# Mutating a minibinder against a putative MerR transcriptional regulator

Target, putative transcriptional regulator MerR from Planctomycetota (possibly a single domain): MTPPTDDLTLDELCQDATRLLQKHGLLDAQTDGRVSDAPDARTVRYYTTMGLVDRPRIVDREARYGWRQVLQVLTIKALQHQGRPLLQIQKLLYGRSEAELESVLRGVTERPQQRRPAVKTVTVREVVLEPGLRLLVEDGFAASDADSLVARFRAAVAALSASNGGSPS

Starting binder: MKKYKVYGYFPDRGGKENVEEIEAENEDEAIEKFKELYKEKIKEAKEIYLTVYDEDDEESAFYKDIEIER

Structure prediction before any mutation:
């Protein structure tokens, strides 16, 4: 059974997707000061080359889009709204049926993402020193005096053990 | 010769896309043949954006924006 929106031009697809994303609060309000998320024609064309959005039907040498493509765009934008990178989204959505896409979209929209402040992110290396103790070091860190740093770290560990009242094992 | 599908998006012509299956030796030739087929529409359009698929290579699809200024 064909949905009522099964004969859209590319512009109409973008308009419908934008309207639905706005209705569900999945546009700019969550990523303030960042990328405009409204799907435009360039973005949708890019998605089709990545296989994230199905290529349209061809009717009399014209491209026509339907509900499946609307759903694909909605799902992509919803997952991006959760902060997922596009490459991860591509892997998640590859080959999914309409029912699977609806299920993914339902899972995103029925678990409201708490608004998150804009934060800086850093890449860290995690060094496991022993069970229960890990060191997180930002990428690109270089100690100016490695021996002094190690000595300070050893002192800090000793202090933490003493002040936490280390339980006898 | 290879088979291509070329999608031509005309934002100032109702946001519609024309689609043609074109035999060509490479993507650039397919684009030129599409531009010839649609030369009158392109002549009246402010811009056109093309997407080209290599139909003989399941792994090949590429995206090419061609803005035509007058």

All structures and binding effects described here were computed, and none was measured.

## Round 1: E17D

The predicted verdict on E17D was an impaired binder. In the binder's second strand, E17 lay against target L10, A63 and Y65, pairing backbones with A63 and hydrogen bonding to Y65. Aspartate kept the hydrogen bonds but no longer rested against Y65, while binder G15 gained a backbone bond to target L10. The shorter side chain may have fitted the site less comfortably.

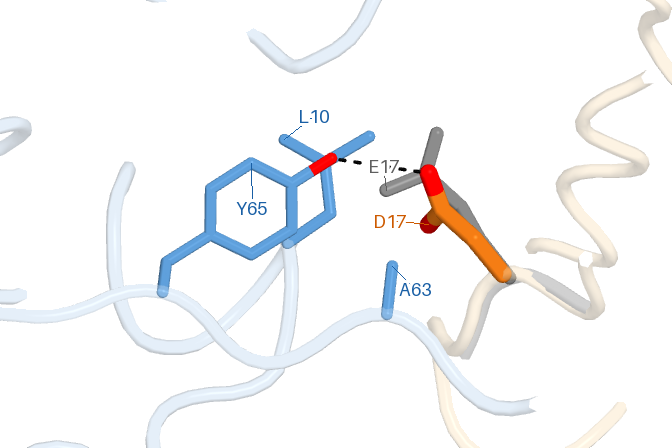
E17D near target L10, A63 and Y65, with the old binder laid onto the new pose, the old side chain gray, the new one orange and target residues blue. Here and below, any dashes link polar atoms that lie close in one sampled model; the description keeps to bonds found in a majority of the models.

## Round 2: F62Y

Built from the template, the best design so far, F62Y was predicted to bind about equally well. F62, in the binder's fourth strand, only grazed target T49, and tyrosine made no lasting contact. The added hydroxyl apparently had no partner.

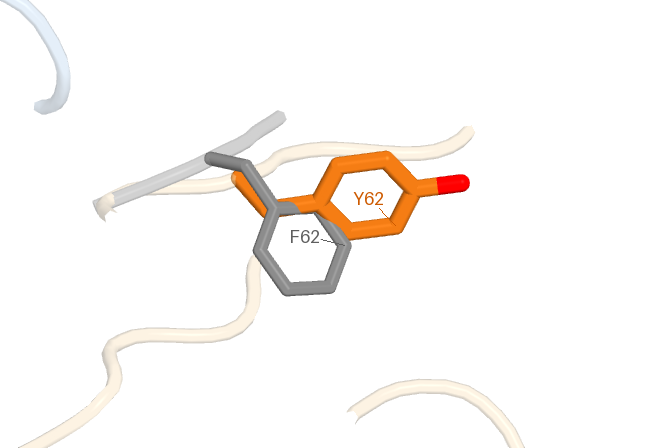
F62Y, with no target residue near enough to draw.

## Round 3: E17F

With E17F, predicted binding strength fell sharply. The variant could not be placed reliably on the target, so its contacts were unknown. A bulky ring probably suited this site poorly, and it could not reproduce glutamate's hydrogen bond to target Y65.

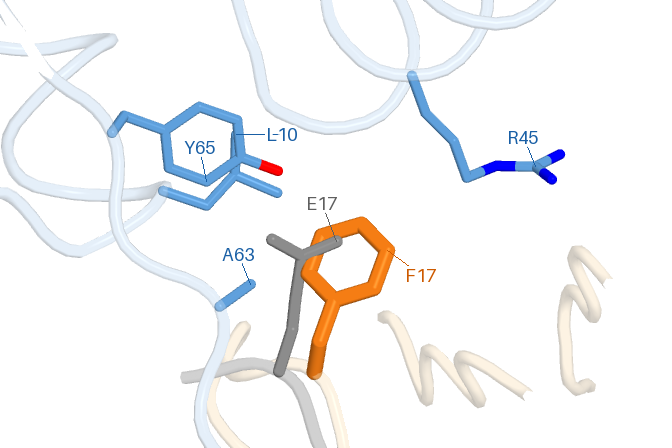
E17F with target L10, R45, A63 and Y65.

## Round 4: L50Y

Making L50Y would probably leave binding unchanged. This third-strand binder position hydrogen bonded to target R45 through its backbone, which tyrosine did as well as leucine. Binder Y63 lost touch with target T49 at no evident cost.

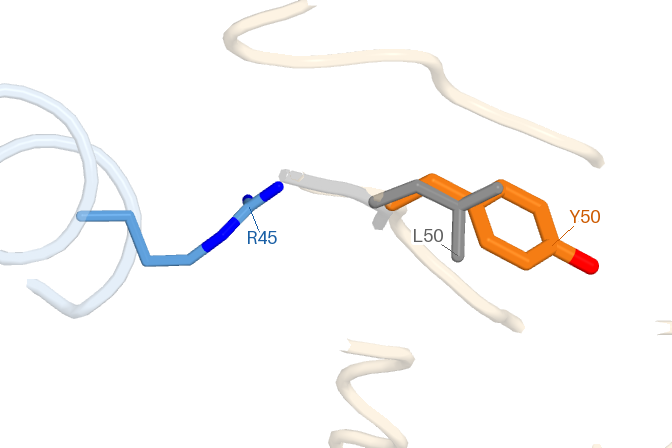
L50Y beside target R45.

## Round 5: K16H

K16H was judged an equivalent binder in the predictions. K16, in the second strand, rested on target T9 with its positive charge close to target R64. Histidine kept the T9 contact, removed the charge pairing and hydrogen bonded to target E62, but binder Y53 lost its hydrogen bond to target T48. Gains and losses may have cancelled.

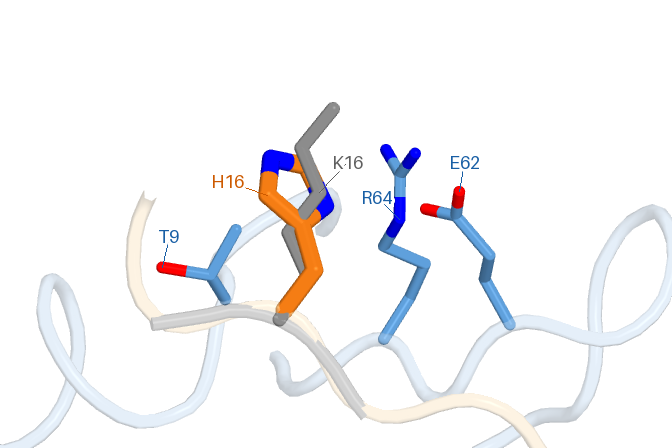
K16H with target T9, E62 and R64.

## Round 6: E59G

Against the template, E59G was the stronger binder by prediction. Neither glutamate nor glycine at this binder loop position made a lasting target contact, so the contacts did not explain the gain. Glycine might have eased the loop's backbone geometry. E59G was carried forward in the new template.

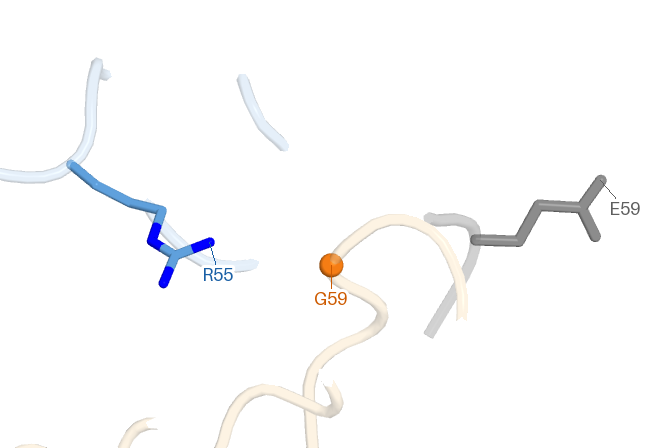
E59G near target R55, with the old binder laid onto the new pose.

## Round 7: Y9D

Computed binding weakened greatly with Y9D. Y9, in the binder's first strand, had nestled against target L10, D11, A41 and R45 and hydrogen bonded to D11. No dependable complex emerged with aspartate. The mutation removed a broad aromatic surface and would have brought a negative charge near D11, either of which could have contributed.

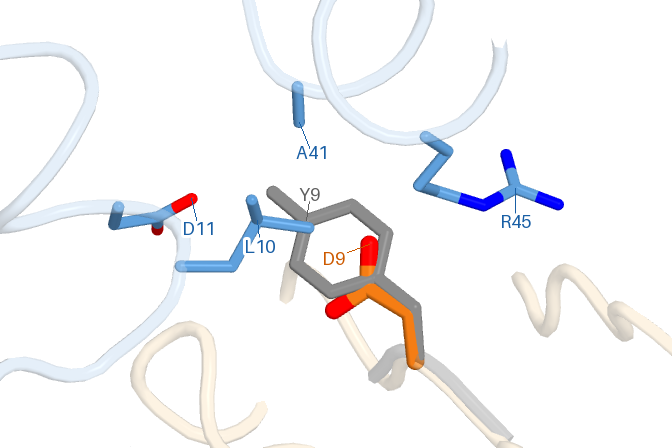
The Y9D variant laid onto the earlier design's pose, with target L10, D11, A41 and R45.

## Round 8: L50P

Introducing L50P would be expected to compromise binding. The backbone hydrogen bond to target R45 survived, so no lost contact accounted for this. Proline lacks an amide hydrogen and restricts backbone angles, and it may have disturbed the binder's third strand.

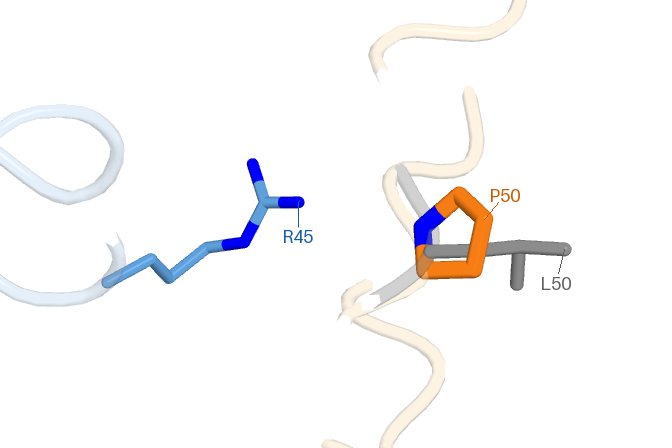
L50P beside target R45.

## Round 9: Y53E

For Y53E, the modelled verdict was impaired binding. Y53, in the third strand, lay against target T49 and R55. Glutamate replaced these contacts with a salt bridge to R55, but binder E55 lost its own bridge to that arginine and binder Y7 came away from target A63. The new charge seemed merely to displace an existing partner while giving up the ring's surface.

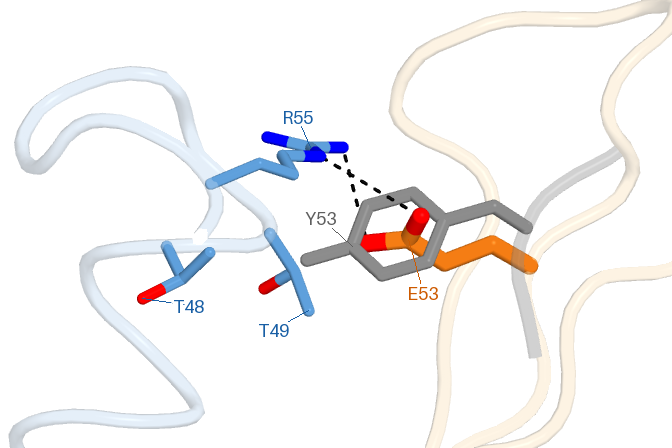
Y53E with target T48, T49 and R55.

## Round 10: Y63M

The Y63M variant was predicted to bind more strongly than the template. In the binder's fourth strand, Y63 had hydrogen bonded to target R45 and touched R45 and T49. Methionine gave up that bond but spread across the helical target residues R42, R45, Y46 and T49. Elsewhere, binder V19 gained contact with target E62, and binder Y53 left target T49. A flexible, nonpolar chain probably followed the helix surface better than a rigid ring. Y63M joined E59G in the template.

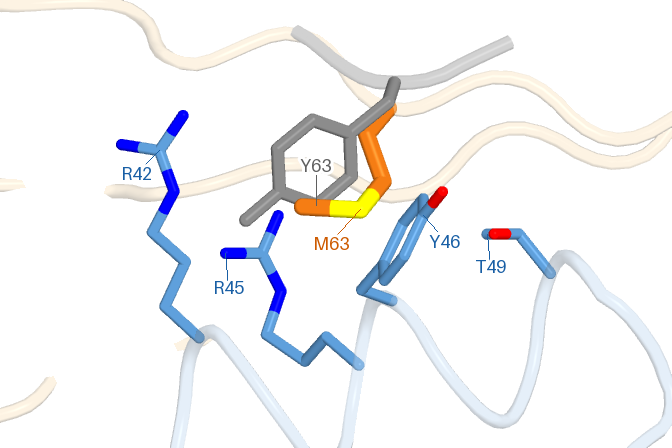
Y63M with target R42, R45, Y46 and T49.

## Round 11: F62Y

Predicted binding strength held steady when F62Y was tried on the updated template. Neither ring engaged the target consistently, and the loss of binder V19's contact with target E62 made no apparent difference.

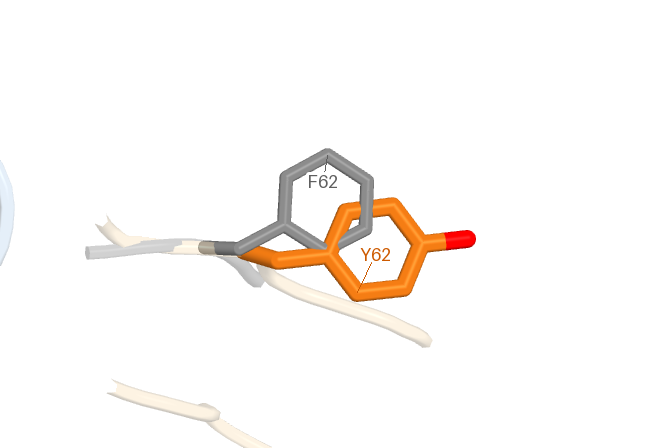
F62Y, again with no target residue close enough to show.

## Round 12: E17S

Adopting E17S would probably damage binding severely. The prediction gave no trustworthy arrangement of the two proteins. Serine, although polar, was probably too short to span the site formed by target L10, A63 and Y65 as glutamate had.

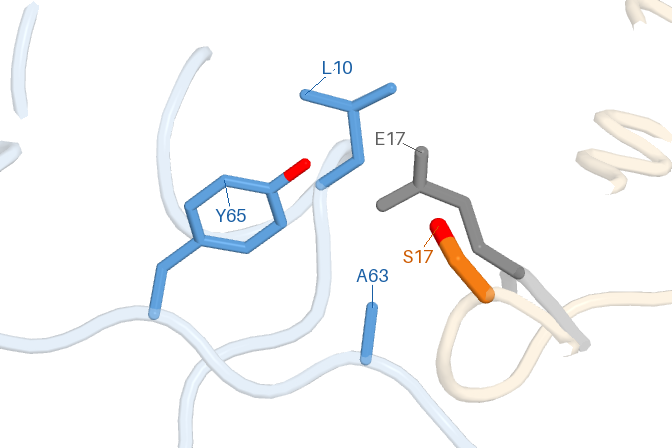
The E17S variant laid onto the earlier design's pose, with target L10, A63 and Y65.

## Round 13: G15R

G15R came out as an impaired binder in the calculation. G15, in the second strand, only skimmed target T9, L10 and D11. Arginine leaned on D11 and formed a salt bridge with it, binder K16 gained a bridge to target E62, and binder V19 lost contact with E62. The contacts offered no clear explanation, though the binder's backbone may have needed glycine's small size or flexibility here.

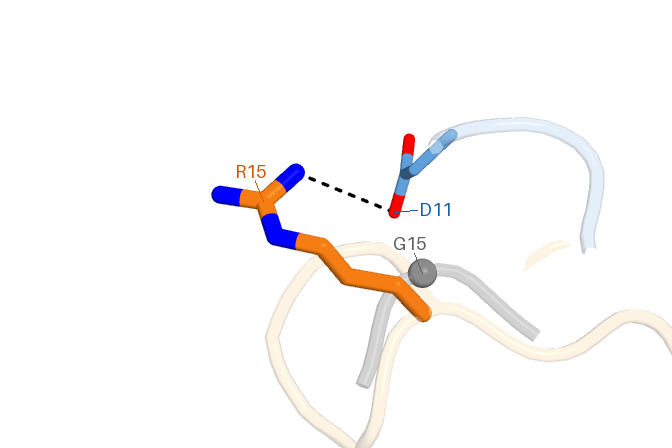
G15R beside target D11.

## Round 14: Y49D

Compared with the template, Y49D was the stronger predicted binder. Y49, in the third strand, had simply rested against target R45. Aspartate formed a salt bridge with it, and binder K16 gained contact with target T9. A carboxylate probably complemented the arginine better than the ring had, and no existing partner of R45 was displaced. Y49D was kept in the template alongside E59G and Y63M.

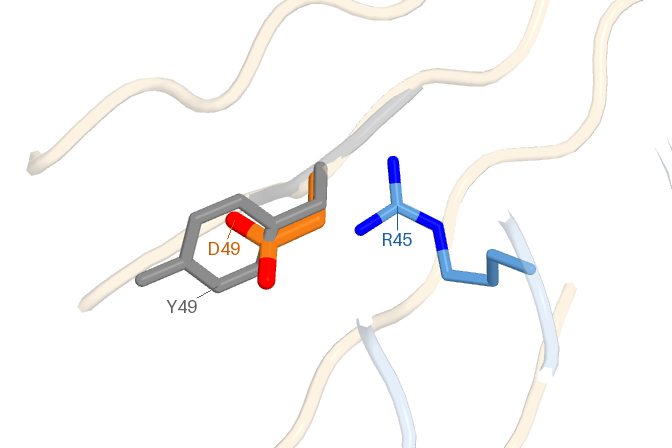
Y49D beside target R45.

## Round 15: T51H

Modelled binding strength dropped steeply with T51H. T51, also in the third strand, had hydrogen bonded to target R45, whereas histidine only pressed against target R45 and T49. The arginine changed partners, losing its contacts with binder L50, M63 and D65 and gaining a salt bridge to binder E17 and bonds to the backbones of binder Y7 and D49. This suggested that threonine had helped hold R45 in a favorable position.

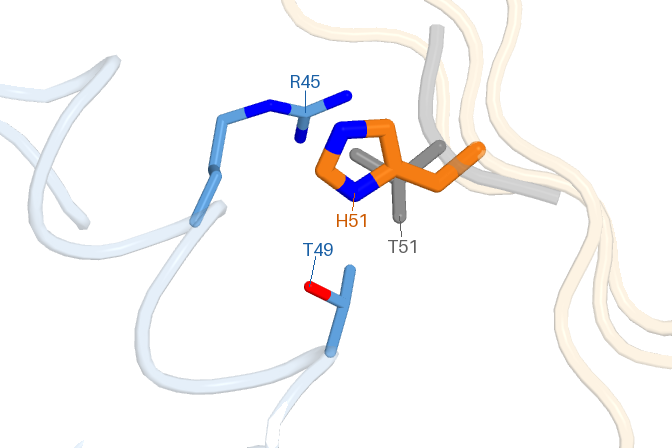
T51H with target R45 and T49.

## Round 16: T51A

Binding would probably suffer if T51A were made. Alanine offered no hydroxyl and scarcely reached target R45 or T49. R45 again left binder L50 and D65 for binder Y7, E17 and D49, and binder K16 lost contact with target T9. Because small and large replacements rearranged R45 similarly, the missing hydroxyl was the likely shared cause, with histidine's bulk perhaps adding to its penalty.

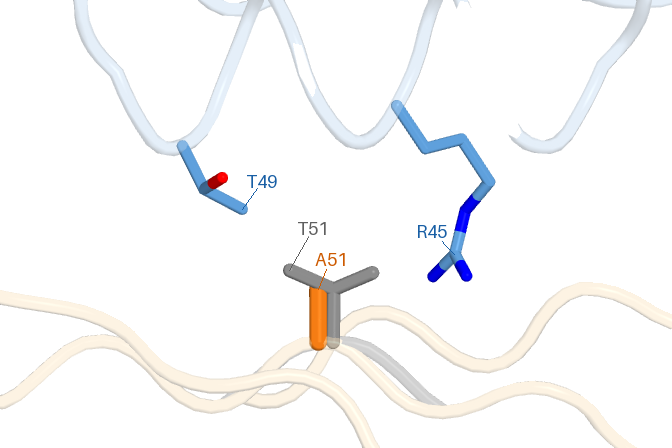
T51A with target R45 and T49.

## Round 17: Y53D

The computed verdict on Y53D was a badly impaired binder. Aspartate traded the ring's contact with target R55 for a salt bridge. As with Y53E, binder E55 lost its bridge to R55 and binder Y7 left target A63. Even removing the like-charge pairing of binder K5 with R55 did not compensate. The shorter acid may have been a still poorer substitute for the ring.

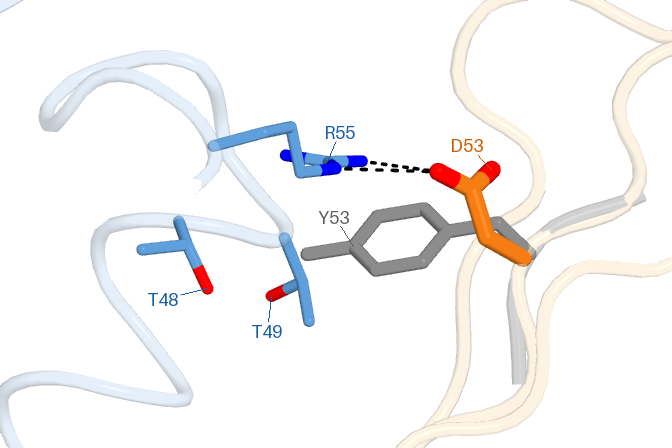
Y53D with target T48, T49 and R55.

## Round 18: L50F

The L50F variant was predicted to be neither stronger nor weaker than the template. Phenylalanine preserved the backbone hydrogen bond to target R45, as tyrosine had. The position appeared to tolerate side chains compatible with a regular strand.

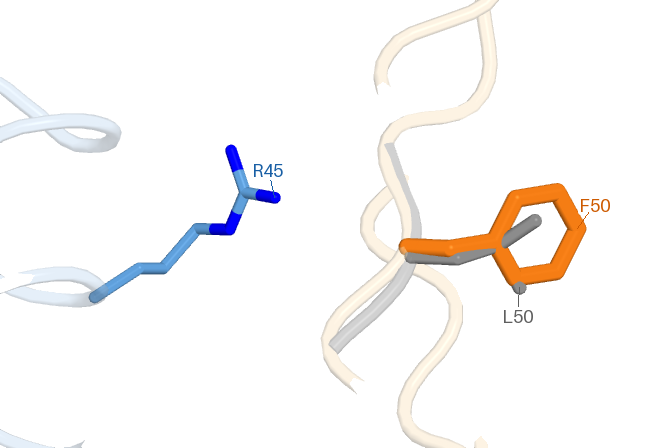
L50F beside target R45.

## Round 19: E17Q

Expected binding strength persisted with E17Q. Glutamine kept the backbone pairing and side-chain contact with target A63 and the hydrogen bond to target Y65, though it no longer lay against target L10 or Y65. Binder K16 left target T9, and binder K5 moved away from target R55. Taken with the aspartate, serine and phenylalanine results, this suggested that length and a polar tip mattered more than charge.

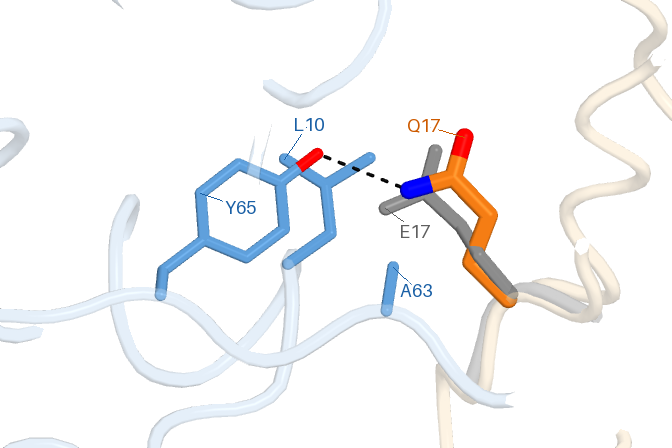
E17Q with target L10, A63 and Y65.

## The final design

The best design combined Y49D, E59G and Y63M. It was predicted to bind far better than the starting binder, with a confidently modelled interface.

Final binder: MKKYKVYGYFPDRGGKENVEEIEAENEDEAIEKFKELYKEKIKEAKEIDLTVYDEDDEGSAFMKDIEIER

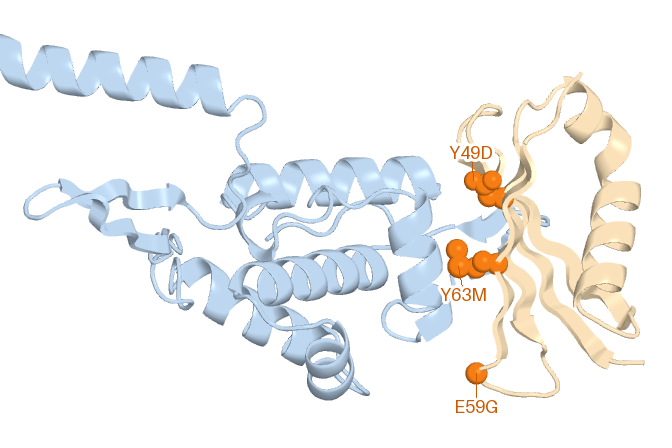
The final complex, with the target pale blue, the binder pale orange and the side chains that differ from the start as orange spheres.

## What this target wants from a binder

The predictions favored a binder sheet organized around target R45. The preferred binder residues were an acid at 49, a small hydroxyl-bearing threonine at 51 and a flexible, nonpolar methionine at 63 lying across target R45, Y46 and T49. Binder D65, never mutated, bridged target R42 and R45. Position 50 contributed its backbone and accepted leucine or an aromatic ring, but proline was disfavored.

Along the binder's second strand, E17 and V19 paired backbones with target A63 and R61. Position 17 favored glutamate or glutamine, long and polar enough to reach target Y65, over shorter or aromatic residues. Tyrosine was preferred to the acids tried at binder 9, against target L10, D11, A41 and R45, and at binder 53, against target R55. Glycine was preferred to arginine at binder 15 and to glutamate at 59, while 16 and 62 tolerated the replacements tried.

A new salt bridge alone did not ensure better predicted binding. The predictions favored adding one where it joined existing interactions, as at binder 49, and avoiding one that displaced an established partner, as at binder 53.